Biochemist: The target is nucleoside 2-deoxyribosyltransferase, and the site is a proline-rich loop and the helix that follows it. The binder is a nanobody, numbered sequentially.

Target: MKITIVGNMSFLEKFREAKEFLEKQGHKIIVPEKDPMPEPIPPSVKKKAMEKFNENLKKSDAILVMNYTKDEKENHIGANTLMEMGMAFIIQKKIFVLNPSPEFCKDELEAIEVQFLDGDLSRIK

Starting binder: QWQLVESGGGLVQAGGSLRLSCTASGFTKPPDFEGWYRQTAGNEREWVAFIDRGGRTEYADSVKGRFTISRDNAKNTVYLQMNSLKPEDTAVYYCAAVVIHLSQVRTYWGQGTPVTVSS

Predicted starting complex, target first:
């Protein structure tokens, strides 16, 4: 499968490790590049980045949400990542979530029927 | 590679004006956005004004109505006209060029030009 990783960029090294593992299993993995632009960013830049993400998403089979604990928020999913999950849902792409849902968005993730991996990347077929 | 060179900074009294320039070279293709960040002592950079390829502009709330961004495509130069300057506008101003490819954002920075607004 062609899979785009999404998640908090502070975990970029974990994304690269997942890319290495999954590519050995025959997948093609797109890892997001670190964004050096200080936040908050101009709204028009964010809009353009989301439009370009959608173009890439159309060419992918799935997204992989790599949700780790950050700043004492267990398995955190940020606002940008939730928006990207919604985009994947509406264009009928598979959504894998590495770790269990954070509490605040549990209903949303259940509603869009994401596939939880329970920390095990080998469950991606 | 990209080079961005700022000029036009300096010392100015409150209520005064300055015009910053940022000249770009080394482009292989035009950036999607060009603009300005600023950084005050002890704080992170904050965006100020941006212009896209179509000439659409965007301003931070703190500078709306006082600052104007423009682009001269023939000179590969972006200008920031700063009017009605306040002491709180004192900062190092950084030119920025933003390239968006697929889902990746890359930002190129100038060296920074100091602006001091005295009361």
């Amino acid at each position: 499968m062609k899979i785009t990783i999404v998640g908090n960029m502070s975990f970029l090294e974990k994304f690269r490790e997942a890319k290495e593992f999954l590519e050995k299993q025959g997948h093609k993995i797109i890892v997001p590049e670190k964004d050096p632009m200080p936040e908050p960013i101009p709204p028009s830049v964010k809009k353009k980045a989301m439009e370009k993400f959608n173009e890439n998403l159309k060419k992918s089979d799935a997204i992989l949400v790599m949700n780790y604990t950050k700043d004492e928020k267990e398995n955190h999913i940020g606002a940008n990542t939730l928006m990207e999950m919604g985009m994947a849902f509406i264009i009928q792409k598979k959504i894998f979530v590495l770790n269990p849902s954070p509490e605040f968005c549990k209903d949303e993730l259940e509603a869009i029927e994401v596939q939880f991996l329970d920390g095990d990347l080998s469950r991606i077929k | 590679q990209w080079q961005l060179v700022e000029s036009g900074g300096g010392l100015v009294q409150a209520g005064g004006s300055l015009r910053l320039s940022c000249t770009a070279s080394g482009f292989t293709k035009p950036p999607d956005f060009e603009g300005w960040y600023r950084q005050t002592a002890g704080n992170e950079r904050e965006w100020v004004a941006f212009i896209d390829r179509g000439g659409r502009t965007e301003y931070a709330d703190s500078v709306k109505g006082r600052f104007t961004i423009s682009r001269d495509n023939a000179k590969n130069t972006v200008y920031l006209q700063m009017n009605s300057l306040k002491p709180e506008d004192t900062a190092v101003y950084y030119c920025a060029a933003v390239v968006i490819h697929l889902s990746q954002v890359r930002t190129y920075w100038g060296q920074g030009t100091p602006v001091t607004v005295s009361s």

Structural biologist: All the structures and effects here are computed predictions, untested by experiment.

Biochemist: Assess whether Phe33Lys, in the binder's CDR1, damages binding.

Structural biologist: It does; predicted binding suffers badly. Phe33 rests against Ser44, Val45 and Lys48 of the target helix, and with lysine no reliable complex emerges. Trading a ring for a positive charge beside target Lys48 is probably unfavorable.

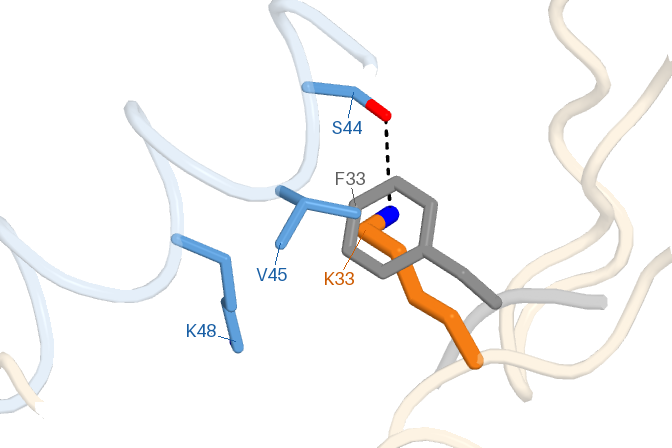
Phe33Lys beside target Ser44, Val45 and Lys48, with the old side chain gray, the new orange and the target blue. The close-ups each come from a single predicted structure, whose polar contacts are dashed; the text goes by what most predictions agree on, which may be fewer bonds.

Biochemist: Gain, loss or no change from Thr107Arg, in CDR3?

Structural biologist: A predicted loss. Arginine keeps threonine's contact with target Met37 and reaches Ile41, but binder Phe50 and Val98 lose Met37, and binder Tyr37 loses its hydrogen bond to target Pro38. A long, charged side chain may unsettle this nonpolar patch.

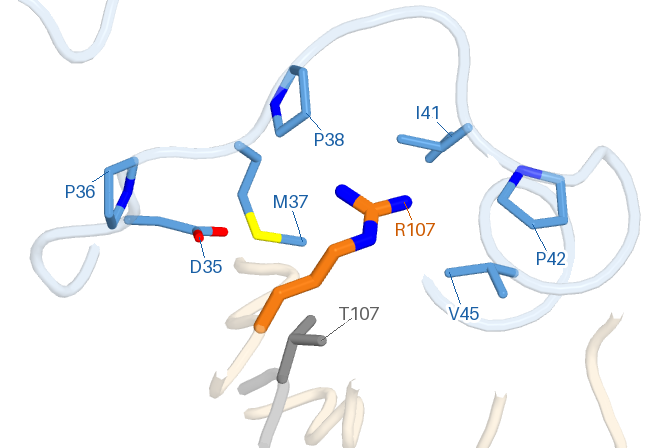
Thr107Arg beside target Met37, Pro38 and Ile41.

Biochemist: What happens to affinity with Phe33Gly?

Structural biologist: Predicted affinity falls sharply, with no dependable binding arrangement. Glycine has no side chain to cover the target helix, suggesting that losing the ring is costly even without added charge.

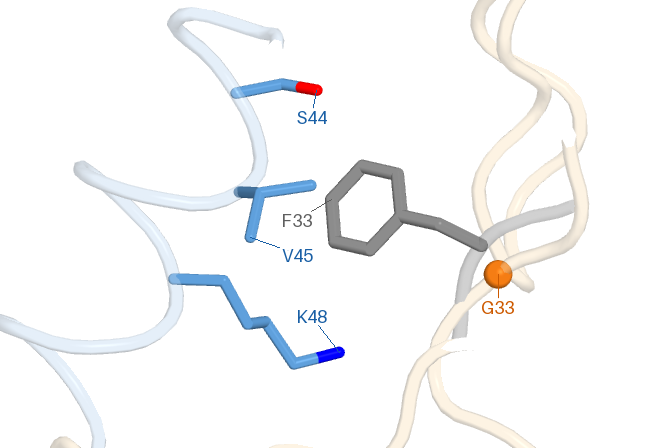
Phe33Gly beside target Ser44, Val45 and Lys48.

Biochemist: Rate Phe50Tyr in CDR2 together with Ile100Trp in CDR3.

Structural biologist: Very harmful, most likely. Phe50 touches target Met37 and Pro42, and Ile100 lies against target Lys48, Ala49 and Lys52, but the mutant cannot be placed reliably. Tryptophan may be too bulky, though neither substitution can be blamed individually.

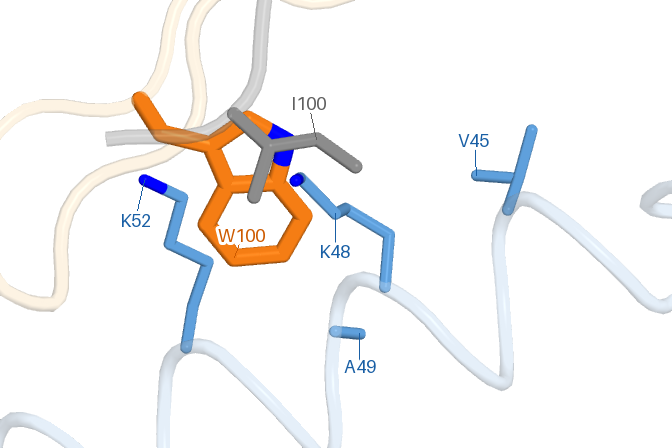
Ile100Trp beside target Lys48, Ala49 and Lys52.

Biochemist: Can you tell me whether Asp32Glu, in CDR1, plus Ile100Leu damages the interface?

Structural biologist: No, predicted binding holds. Either acid only grazes target Lys48, the sole contact leucine retains. New CDR3 backbone hydrogen bonds to target Lys52 and Asn56 may offset the losses, which include binder Arg106's salt bridge to target Glu33. The start remains the running best.

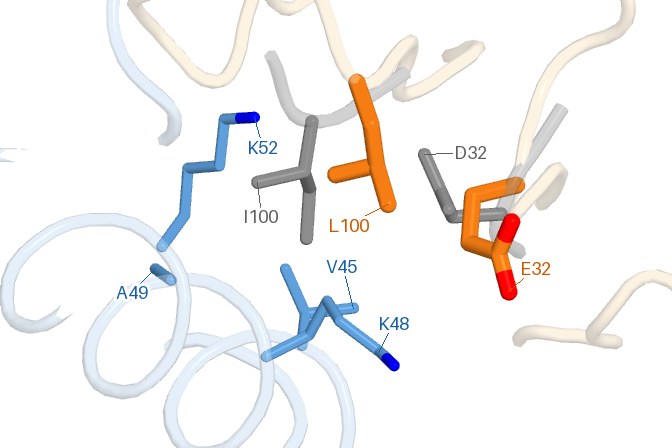
Ile100Leu and Asp32Glu beside target Lys48, Ala49 and Lys52.

Biochemist: Does Ser103Trp, in CDR3, compromise recognition?

Structural biologist: No, modelled recognition is about the same, and it isn't kept. Serine touches target Phe53, while tryptophan also reaches Thr4, Ile30, Lys52 and Asn56. The contacts don't explain why that brings no gain.

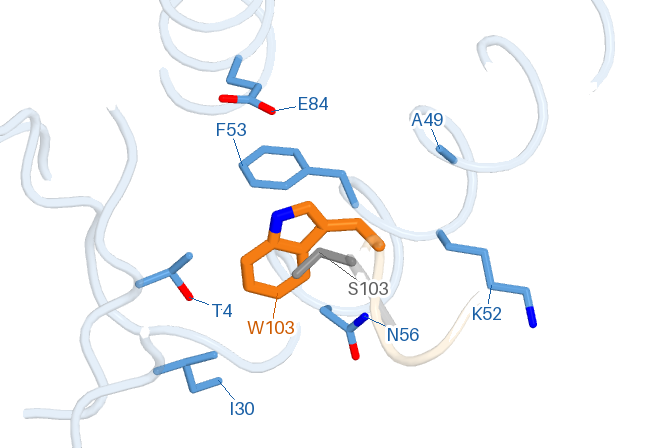
Ser103Trp beside target Thr4, Ile30, Lys52, Phe53 and Asn56.

Biochemist: Assess whether Phe50Ser damages binding.

Structural biologist: It doesn't; computed binding is stable. Serine gives up target Met37 and scarcely reaches Pro42, but binder Ser103 and Val105 gain backbone hydrogen bonds with target Glu33, perhaps compensating. The running best is unchanged.

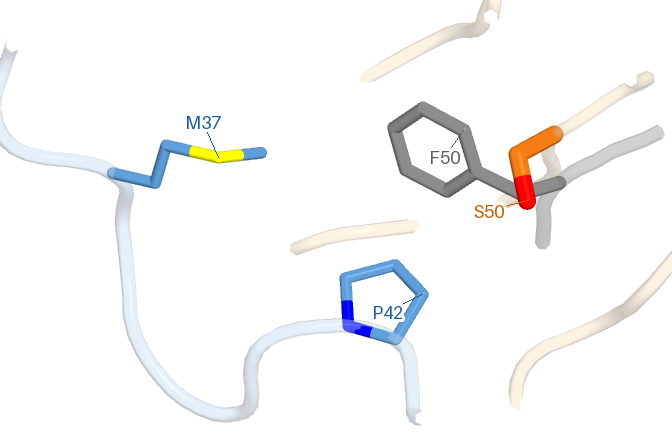
Phe50Ser beside target Met37 and Pro42.

Biochemist: Gain, loss or no change from Thr107Ile?

Structural biologist: A predicted gain, and it becomes the running best. Isoleucine keeps target Met37 and adds packing and a backbone hydrogen bond to Asp35. Binder Ser103 gains hydrogen bonds to target Glu33 and Asn56, although binder Tyr37 and Phe50 lose Met37. Branched like threonine but nonpolar, isoleucine plausibly suits the methionine better than either threonine or arginine.

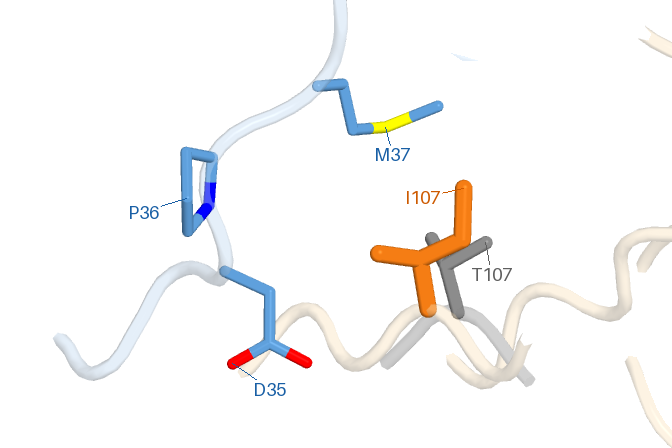
Thr107Ile beside target Asp35, Pro36 and Met37.

Biochemist: What happens to affinity when Ser103Tyr is added?

Structural biologist: Predicted affinity rises, so it is carried forward. Tyrosine keeps the backbone bond with target Glu33, and trades serine's Pro32 contact and Asn56 hydrogen bond for packing against Ile30 and Asn56. Binder Leu102 also gains target Glu55. The ring may fit this surface well; tryptophan's neutral result could reflect its size or the absence of Thr107Ile.

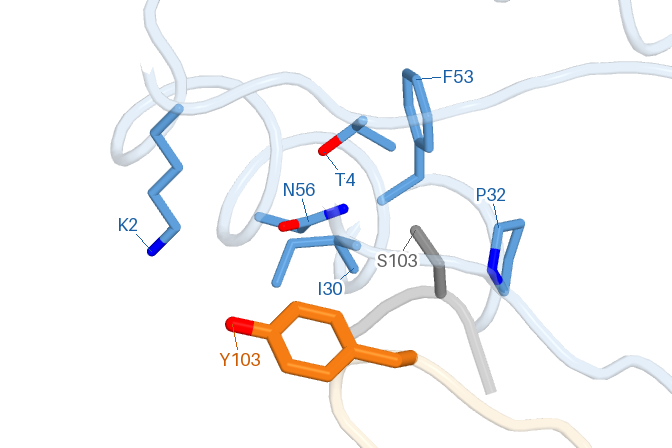
Ser103Tyr beside target Ile30, Pro32 and Asn56.

Biochemist: Rate Val99Leu with Gln104Asp, both in CDR3.

Structural biologist: Beneficial, the predictions suggest, and both join the running best. Glutamine only brushes target Glu33, whereas aspartate sits against it and hydrogen-bonds to its backbone. Binder Tyr37 and Val98 pick up target Met37. Position 99 has no consistent target contact either way, but it could shape CDR3, so the credit can't be divided.

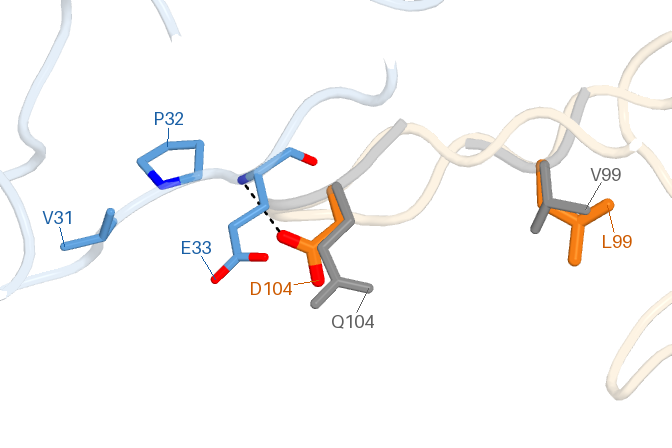
Gln104Asp and Val99Leu with target Val31, Pro32 and Glu33.

Biochemist: Can you tell me whether Phe33Ser plus Arg106Ser, in CDR3, damages the interface?

Structural biologist: Yes, predicted binding suffers greatly. Ser33 leaves just a glancing contact with target Val45, and Ser106 forfeits arginine's salt bridges to target Glu33 and Asp35. Binder Tyr103 also loses its backbone bond. Lost packing and lost charge pairing could both contribute.

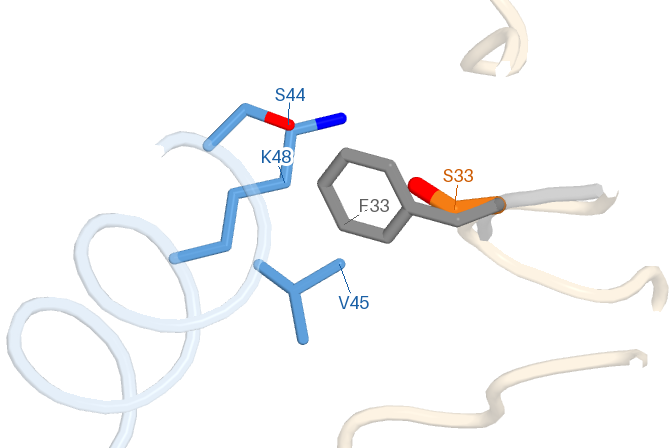
Phe33Ser beside target Ser44, Val45 and Lys48.

Biochemist: Does the CDR3 pair Val98Thr and Tyr103Arg compromise recognition?

Structural biologist: Yes, modelled recognition is severely compromised. The more polar threonine hardly reaches target Met37, which valine rests against. Arginine keeps target Ile30 and forms a salt bridge with Glu84, but loses the Glu33 backbone bond and approaches positively charged Lys34. Repulsion, poorer packing or both may be responsible.

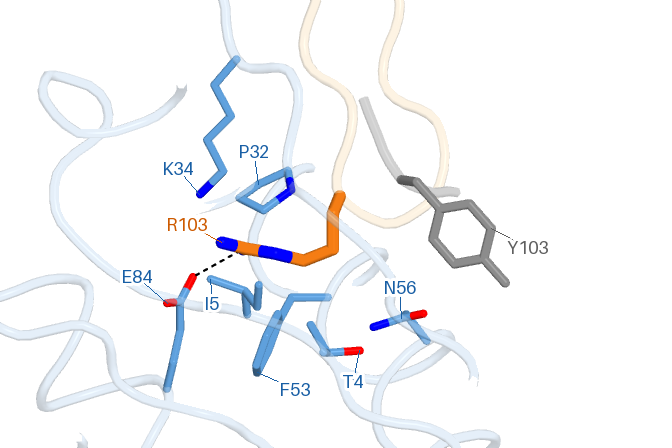
Tyr103Arg beside target Pro32, Lys34, Phe53 and Glu84.

Biochemist: Assess whether Asp104Ala with Val105Tyr, also in CDR3, damages binding.

Structural biologist: It does; computed binding suffers. Alanine loses the hydrogen bond to target Glu33. Tyrosine keeps valine's backbone bonds to target Glu33 and Asp35 and reaches Met37 and Ala49, while binder Tyr37 and Val98 lose Met37. The ring may displace them, but its effect can't be separated from alanine's.

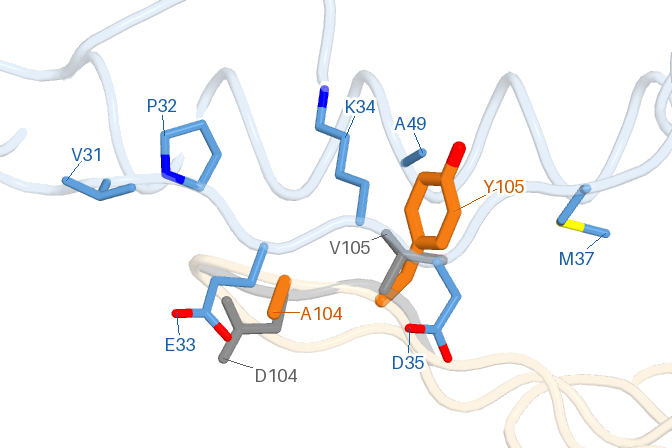
Val105Tyr and Asp104Ala beside target Glu33, Asp35, Met37 and Ala49.

Biochemist: Gain, loss or no change from Phe33Tyr?

Structural biologist: A predicted loss, milder than with lysine or glycine. The ring keeps its helix contacts and adds a hydrogen bond to target Ser44's backbone, but binder Ile100 loses target Ala49. Accommodating the hydroxyl may shift the neighboring packing.

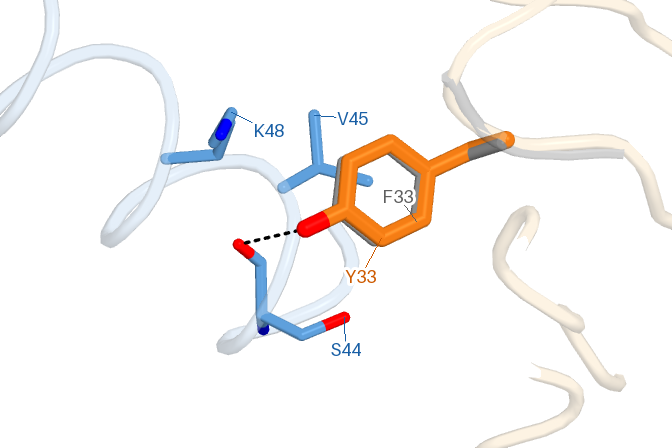
Phe33Tyr beside target Ser44, Val45 and Lys48.

Biochemist: What happens to affinity with Asp32Glu and Tyr103Glu?

Structural biologist: Predicted affinity falls steeply. Position 32 still only skims target Lys48. Glu103 makes a backbone hydrogen bond to target Asn56, but loses tyrosine's packing and its bond with target Glu33. Asp32Glu appears in an earlier neutral pair, so Tyr103Glu is the likelier cause, though it isn't isolated.

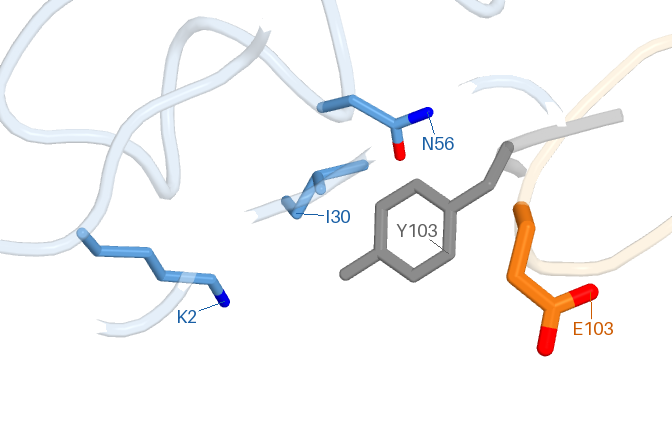
Tyr103Glu beside target Lys2, Ile30 and Asn56.

Biochemist: Which design is best overall?

Structural biologist: The one carrying Val99Leu, Ser103Tyr, Gln104Asp and Thr107Ile. It is predicted to bind far better than the start, with a confidently modelled interface.

Final binder: QWQLVESGGGLVQAGGSLRLSCTASGFTKPPDFEGWYRQTAGNEREWVAFIDRGGRTEYADSVKGRFTISRDNAKNTVYLQMNSLKPEDTAVYYCAAVLIHLYDVRIYWGQGTPVTVSS

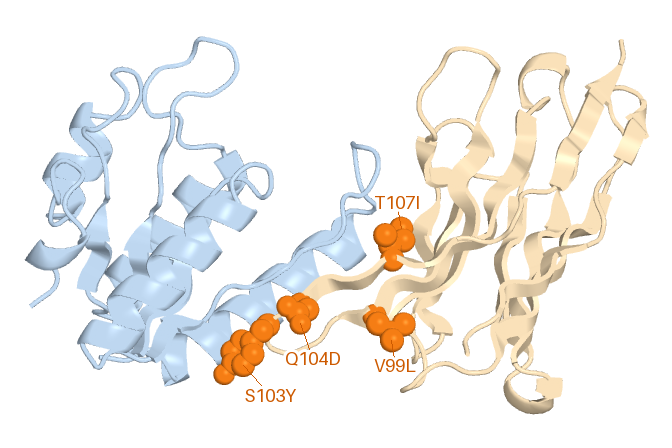
The final complex, with the target pale blue, the binder pale orange and the substituted side chains as orange spheres.

Biochemist: What does this target want from a binder?

Structural biologist: The predictions favor a CDR3 whose backbone pairs with target Glu33 and Asp35. Along it, they favor Tyr103 against target Ile30 and Asn56, nonpolar Ile107 against target Met37, and hydrogen-bonding Asp104, which arrives together with Leu99. Against the target helix, Phe33 beats every replacement tried. Nonpolar Val98 and Ile100, compact Val105 and positive Arg106 look worth keeping, though that evidence comes from paired substitutions. Framework Tyr37, Trp47 and Trp109 cover the target's prolines, while binder position 50 tolerates serine.

The predictions argue against removing or hydroxylating the binder's ring at 33, against arginine at 107, and probably against either charge at 103. Extra contacts alone don't ensure better predicted binding, especially when neighboring residues lose theirs.